Designing a minibinder for a bacterial beta helix

A tryptophan sits in a loop among the short strands of this binding site, which belongs to a right-handed beta helix domain-containing protein from an Acidobacteriota bacterium. Every structure and binding effect described here was computed rather than measured.

Target sequence: MQGSNNSLRWNETTGNGYAVPNDDFGIGILSGDNNLVEENTAYGNTNGIIIFPPATNTRVRGNVVVGNPPIQQSTGVPGTAGVDIWDQSAPGATSFDKNICVTGVNAPCPNLAPSQVPRKPGL

Starting 76-residue minibinder: DDSLRDMSFYVELRDASGEVVDPLFIPASFIARDSTARVGDWTVRLTPLPRGRVVVRIEHGDSVDEFMLSNARARR

The two are predicted to dock like this:
Amino acid sequence: MQGSNNSLRWNETTGNGYAVPNDDFGIGILSGDNNLVEENTAYGNTNGIIIFPPATNTRVRGNVVVGNPPIQQSTGVPGTAGVDIWDQSAPGATSFDKNICVTGVNAPCPNLAPSQVPRKPGL
Amino acid sequence: DDSLRDMSFYVELRDASGEVVDPLFIPASFIARDSTARVGDWTVRLTPLPRGRVVVRIEHGDSVDEFMLSNARARR
């Protein structure tokens, strides 16, 4: 077991959605191994969550990552105006599970499913 | 940057067995200073950046992990 197995949990991040340069983000995994990003909320950032190329074995789960960017979402062009989740890591280096997100690059977005409580039938 | 004065966040350090040592709560006062903390064998270093951003560097043995959070609030 590696000794650098850290978690970011239960944090709310909101940046300046008008920010320039276009490299701002709510949460970034800049480097490292075996880190967990779980049950955080990110909104109002140029990008919600970015996993950078040096990061390995990153797990991203159960986060609510919507409204990134808050104003520029209408552009619909990932990578030029920001997205909710942007995975820049190597293939297989990051896993995603149960994140609520609308836009993404190399991430399983959109996903708007409820996290725990099923919707009532017939609604 | 005045936005750092309201920041707080959690980070959890894990030992070699995978056990969470404890949720480490990082208050605004720690972020606002040029701060390095030691928690057992871990070193946690904060580098504040403009516009309410902070880079968190966690060192443990030969391992280095780096994160960035923007305008973070602990929400538990």

That tryptophan, target W10, touched binder Y10 and R76, while binder strands 1 and 6 paired with the target's backbone. Each candidate was built on the current lead, initially the starting design. Mutations always belong to the binder, and the residues they touch belong to the target.

Candidate 1 was A37L+D65S+M68F+S70A. A37 had no steady contact, D65 hydrogen-bonded to N6, D33 and N35, M68 touched F25, and S70 paired with G26. Against the start, predicted binding was superior, and this became the current lead. S65 kept the N6 and N35 bonds, F68 covered F25, G28 and L30, and A70 added N16. Broader nonpolar packing or the loss of a charge may have helped, but no mutation was tested alone.

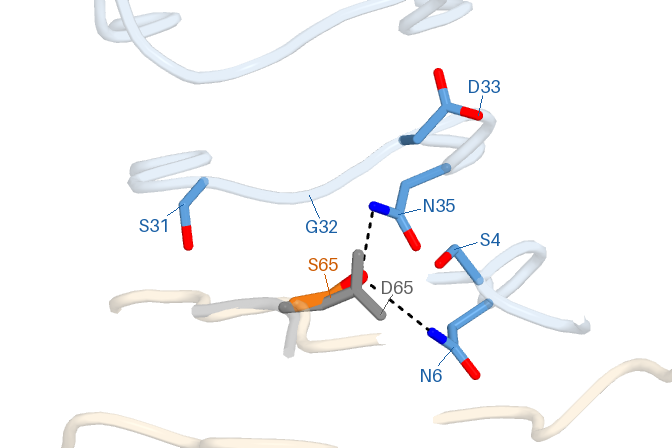
D65S near target N6, D33 and N35, with the old side chain gray, the new one orange and target residues blue. Here and below, any dashes link polar atoms that lie close in one sampled model; the text follows the consensus of the predictions, so the two can differ.

Candidate 2 was D15H+R53Y. D15 grazed N5, while R53 touched N16 and formed a salt bridge with D24. The target was predicted to find this a looser partner. H15 remained peripheral, and Y53 hydrogen-bonded to D24, probably a poor substitute for pairing opposite charges.

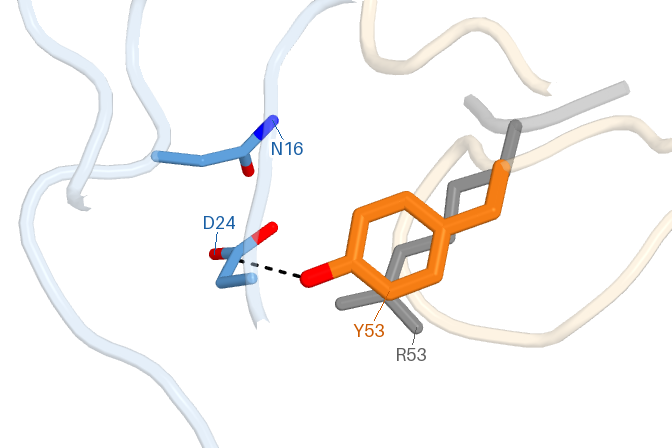
R53Y beside target N16 and D24.

Candidate 3 was E12D+F67L+L69E+A70K. E12 paired with R9, F67 lay against N6, L8, I29 and N35, L69 touched N11 and T13, and A70 touched N16 and G26. The prediction classed it as strongly affinity-reducing. D12 kept its salt bridge and K70 gained one with D24, but L67 lost N6 and E69 put a charge against nonpolar L8, a plausible cost.

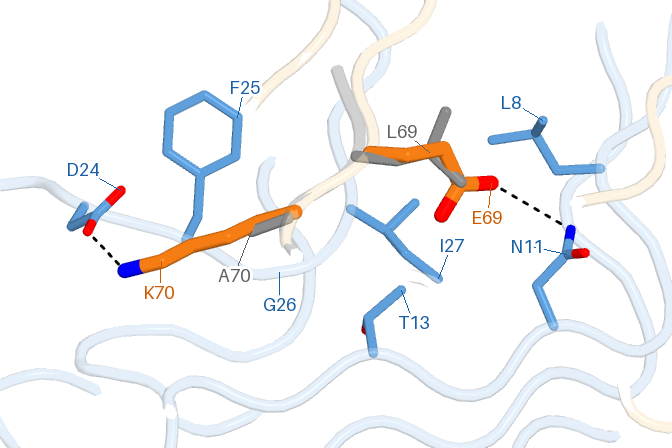
A70K+L69E among target L8, N11, D24 and G26.

Candidate 4 was S3A+A32R+F68M+A70S. S3 and A32 had no steady contacts, F68 covered F25, G28 and L30, and A70 met N16 and G26. Computed binding was indistinguishable from the current lead's, so the lead stayed. M68 still reached F25 and L30, and S70 bonded to F25's backbone. With these two reversions apparently tolerated, the earlier gain may have owed more to D65S or A37L.

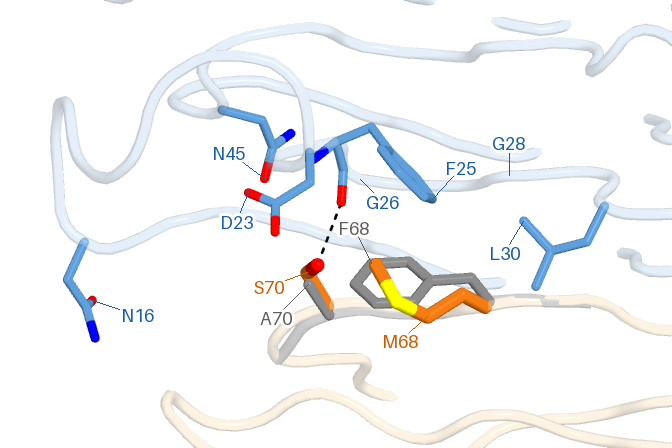
F68M+A70S near target N16, F25, G26 and L30.

Candidate 5 was L4H+F9I. L4 made no steady contact, and F9 only brushed N11. With these mutations, the target was expected to gain a tighter partner, and both were carried forward. H4 stayed off the interface and I9 grazed L8 and N11. Binder Y10 picked up R9, and binder L69 replaced V11 against target L8. These small shifts do not clearly explain the gain.

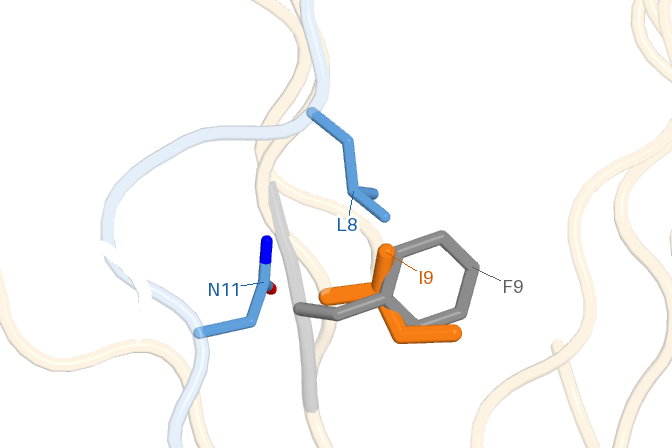
F9I beside target L8 and N11.

Candidate 6 was A16I+V55A+S65R+F68L. A16 grazed Q2 and N5, V55 and F68 both touched L30, and S65 now bonded to S4 and N35. The modelled effect was sharply affinity-reducing. I16 stayed peripheral, R65 pressed against N5, N6 and N35, and neither A55 nor L68 reached L30. Uncovering that leucine or crowding the asparagines could be responsible.

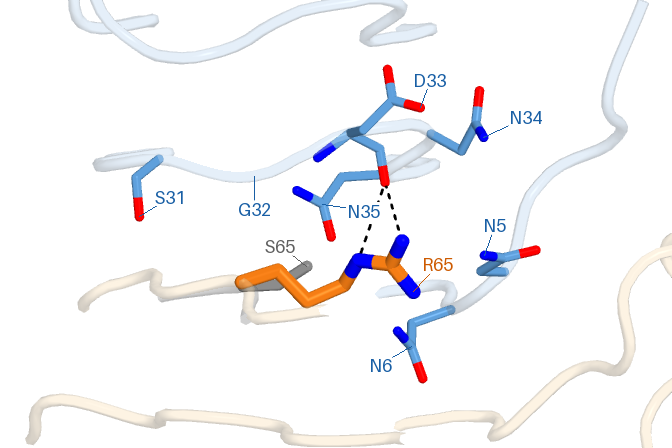
S65R among target N5, N6, D33 and N35.

Candidate 7 was R14E+R53F. R14 bonded to N5 and S7 near the like-charged R9, and R53 paired with D24. Predicted binding was inferior to the current lead's. E14 removed the charge repulsion but lost the S7 bond, while F53 only skimmed D24. The lost polar contacts probably outweighed any relief.

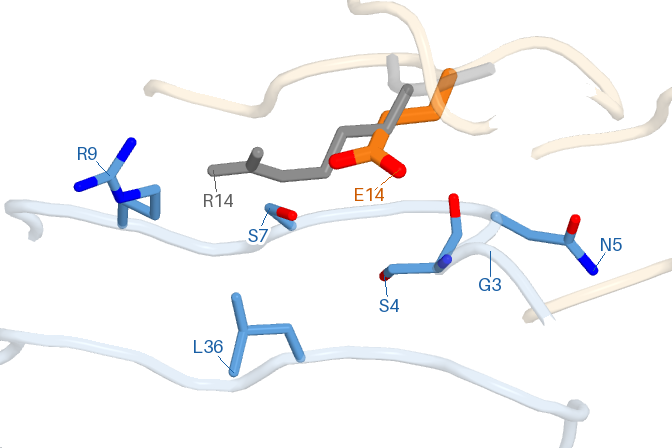
R14E near target N5, S7 and R9.

Candidate 8 was V64Q+F67H+A72N+R75S. V64 and A72 made glancing contacts, F67 touched N6, I29 and N35, and R75 held W10's backbone and a salt bridge to target E12. The result was a looser partner in the model. H67 and N72 added hydrogen bonds to N6 and N11, but S75 lost E12, and binder L69 lost N11 and T13. The new bonds apparently could not offset those losses or a more polar ring against I29.

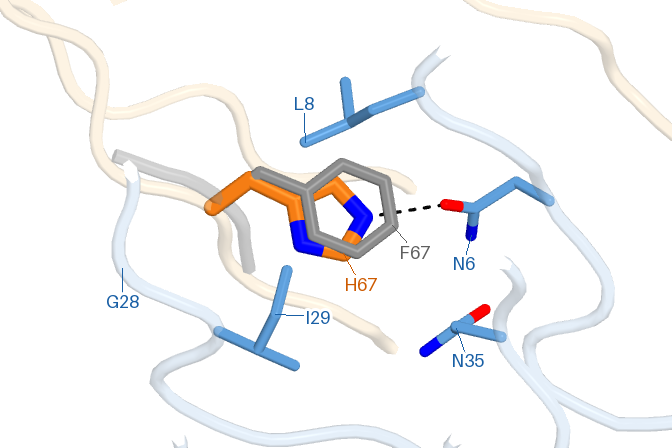
F67H among target N6, L8, I29 and N35.

Candidate 9 was Y10H+E12K+V64I+E66V. Y10 touched R9 and W10, binder E12 paired with R9, V64 grazed S31, and E66 bonded to it. The set was predicted to be affinity-reducing. H10 lost W10, I64 remained marginal, and V66 kept its backbone pairing but lost the side-chain bond. K12 turned attraction to R9 into repulsion, a likely contributor.

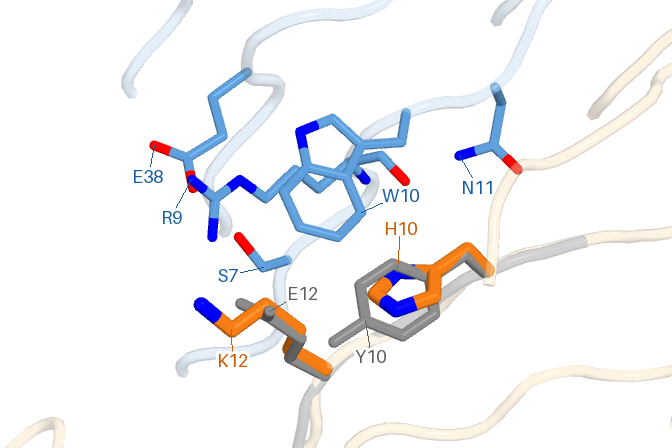
E12K+Y10H beside target S7, R9 and W10.

Candidate 10 was V55L+E66N. Both old residues touched L30, and E66 also bonded to S31. Computed binding matched that of the current lead, which was retained. L55 only brushed L30, while N66 preserved the backbone pairing and an S31 bond, suggesting that position 66 did not need a charge.

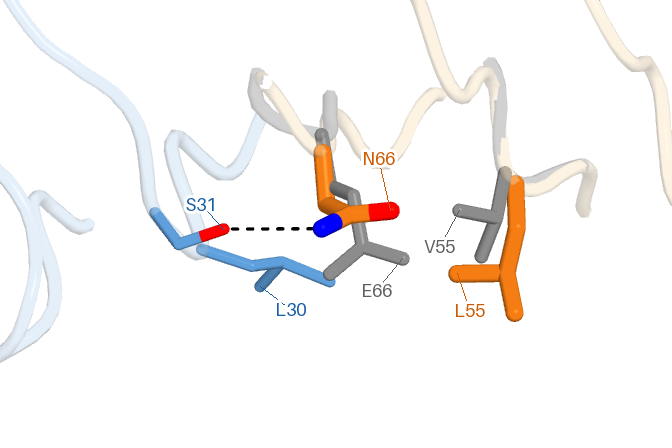
E66N+V55L beside target L30 and S31.

Candidate 11 was L13E+A72H. L13 grazed N5 and N6, and A72 grazed target E12 and T13. The target was predicted to find this a far looser partner. E13 stayed marginal, H72 rested on T13, and binder E66 lost bonds to S31. The contacts hardly explain so large a drop, though a charge at position 13 might unsettle the binder's own fold.

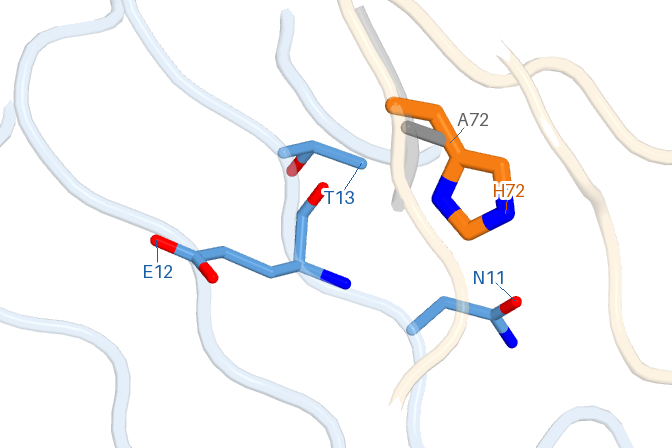
A72H near target N11, E12 and T13.

Candidate 12 was A72R+R75M. A72 lightly touched target E12 and T13, while R75 held W10 and E12. The computed classification was affinity-reducing. R72 paired with T14's backbone, but M75 had no steady contact and binder R73 lost its backbone bond to E12. The tail seems to have shifted into a less useful position.

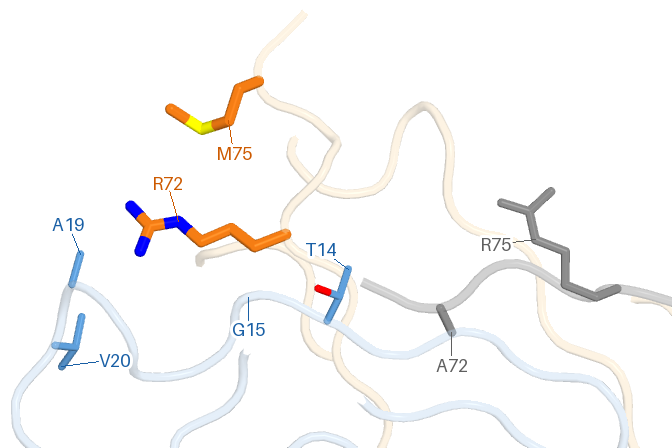
A72R+R75M near target T14 and G15, with the old binder laid onto the new pose.

Candidate 13 was E12P+D15F+L69M+A70P. Binder E12, D15 and A70 made backbone bonds to S7, N5 and G26 respectively, and L69 touched L8, N11 and T13. Predicted binding fell far below the current lead's. No reliable pose emerged, so new contacts could not be assigned. Proline lacks the backbone hydrogen used in strand pairing, and may have disrupted both binding strands.

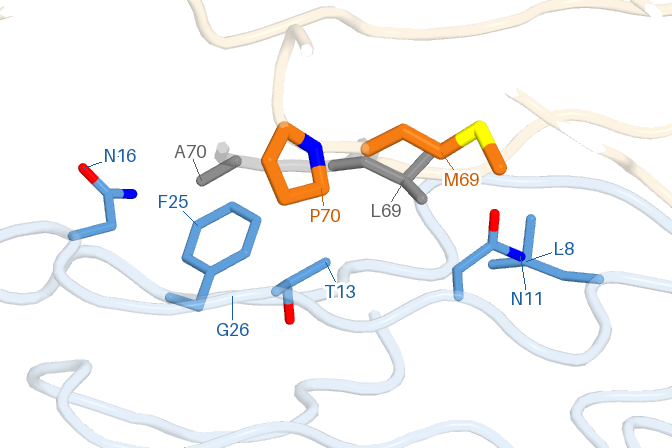
A70P+L69M laid onto the earlier design's pose, near target L8, N11, T13 and G26.

Candidate 14 was A16Q+R76W. A16 skimmed Q2 and N5, and R76 leaned on W10. The target was expected to find an essentially unchanged partner, and neither mutation was kept. Q16 grazed N5 and W76 still touched W10, so either large side chain seemed adequate at the binder's end.

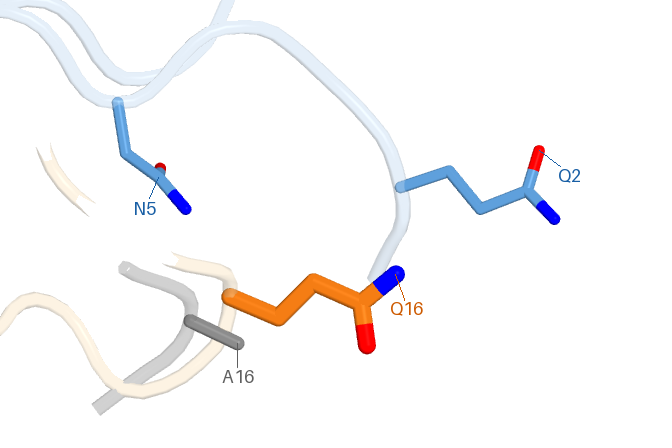
A16Q near target Q2 and N5.

Candidate 15 was V55L+R75W. V55 touched L30, while R75 bonded to W10 and formed a salt bridge with target E12. The pair was modelled as affinity-neutral and was not adopted. L55 again only brushed L30. W75 kept the backbone bond and spread over W10, N11 and E12, perhaps compensating for the missing salt bridge.

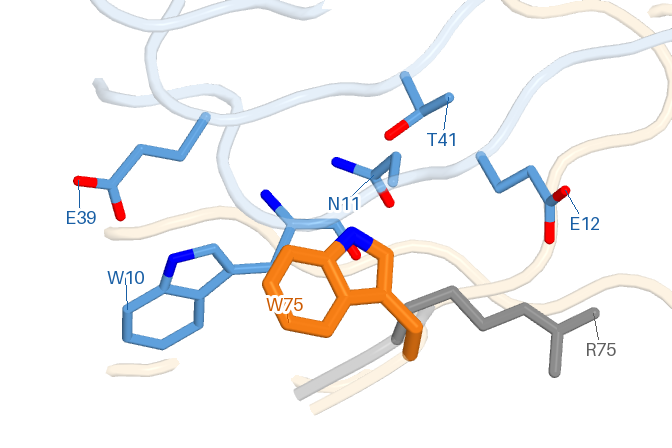
R75W beside target W10, N11 and E12.

Candidate 16 was F68S+A74R. F68 covered F25, G28 and L30, and A74 grazed W10 and N11. Set against the current lead, its computed binding was inferior. R74 remained marginal. S68 kept its backbone bond and still touched F25 and L30, but a small polar group probably covered those greasy side chains poorly.

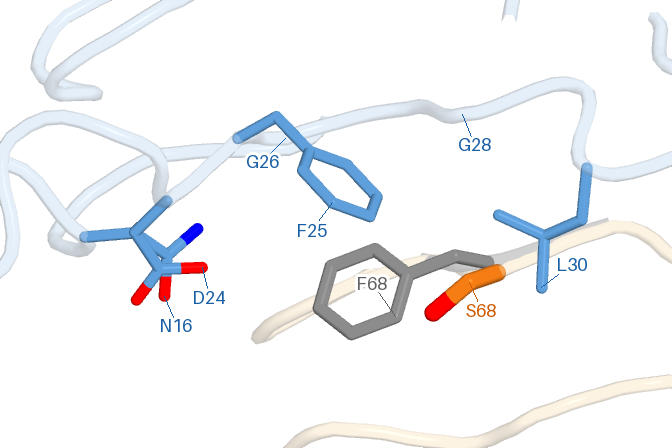
F68S among target F25, G28 and L30.

Candidate 17 was H4L+F25E+S65D+F68M. Binder H4 and F25 had no steady contacts, S65 bonded to S4 and N35, and F68 covered target F25, G28 and L30. Together the mutations made a predicted looser partner. L4 and E25 stayed off the interface and D65 added bonds to N6 and D33, but M68 lost packing against G28, binder V55 lost L30, and binder E66 lost bonds to S31. Because F68M had appeared tolerable earlier, the other mutations are likelier causes.

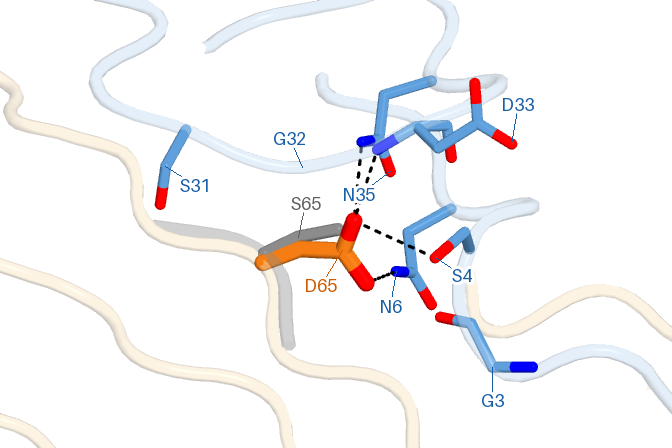
S65D among target S4, N6, D33 and N35.

The best design was candidate 5, carrying L4H+F9I+A37L+D65S+M68F+S70A. Its interface was modelled with confidence, and its predicted binding was far better than the start's.

Final sequence: DDSHRDMSIYVELRDASGEVVDPLFIPASFIARDSTLRVGDWTVRLTPLPRGRVVVRIEHGDSVSEFFLANARARR

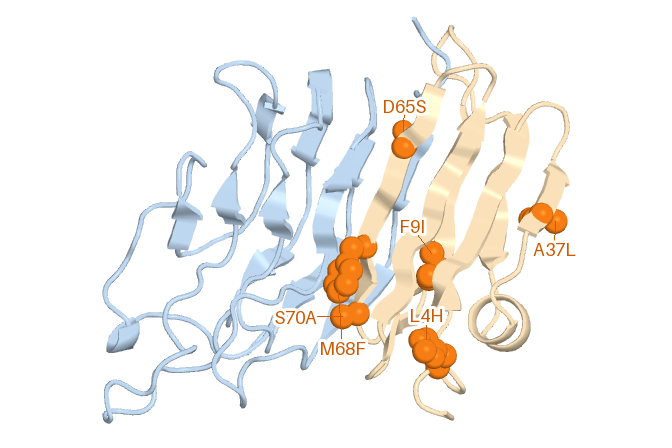
The final complex, with the target pale blue, the binder pale orange and side chains that differ from the start as orange spheres.

The predictions favored a binder that paired strand 1 with target N5 and S7, and strand 6 with target G26, G28, L30 and S31. On strand 6, they favored serine at 65, a hydrogen-bonding side chain at 66, phenylalanine at 67, phenylalanine or methionine at 68, leucine at 69 and a small residue at 70. Around those positions, they preferred binder Y10 against target W10, an acid at 12 facing target R9, and arginines at 14 and 53 for target S7 and D24. Position 75 suited arginine or tryptophan, both of which held target W10 and E12.

Since mutations came in groups, these individual preferences remain inferences. The predictions argued against prolines in the pairing strands, a positive charge at binder position 12, acids at 13 or 69, and stripping the nonpolar cover from target F25 and L30.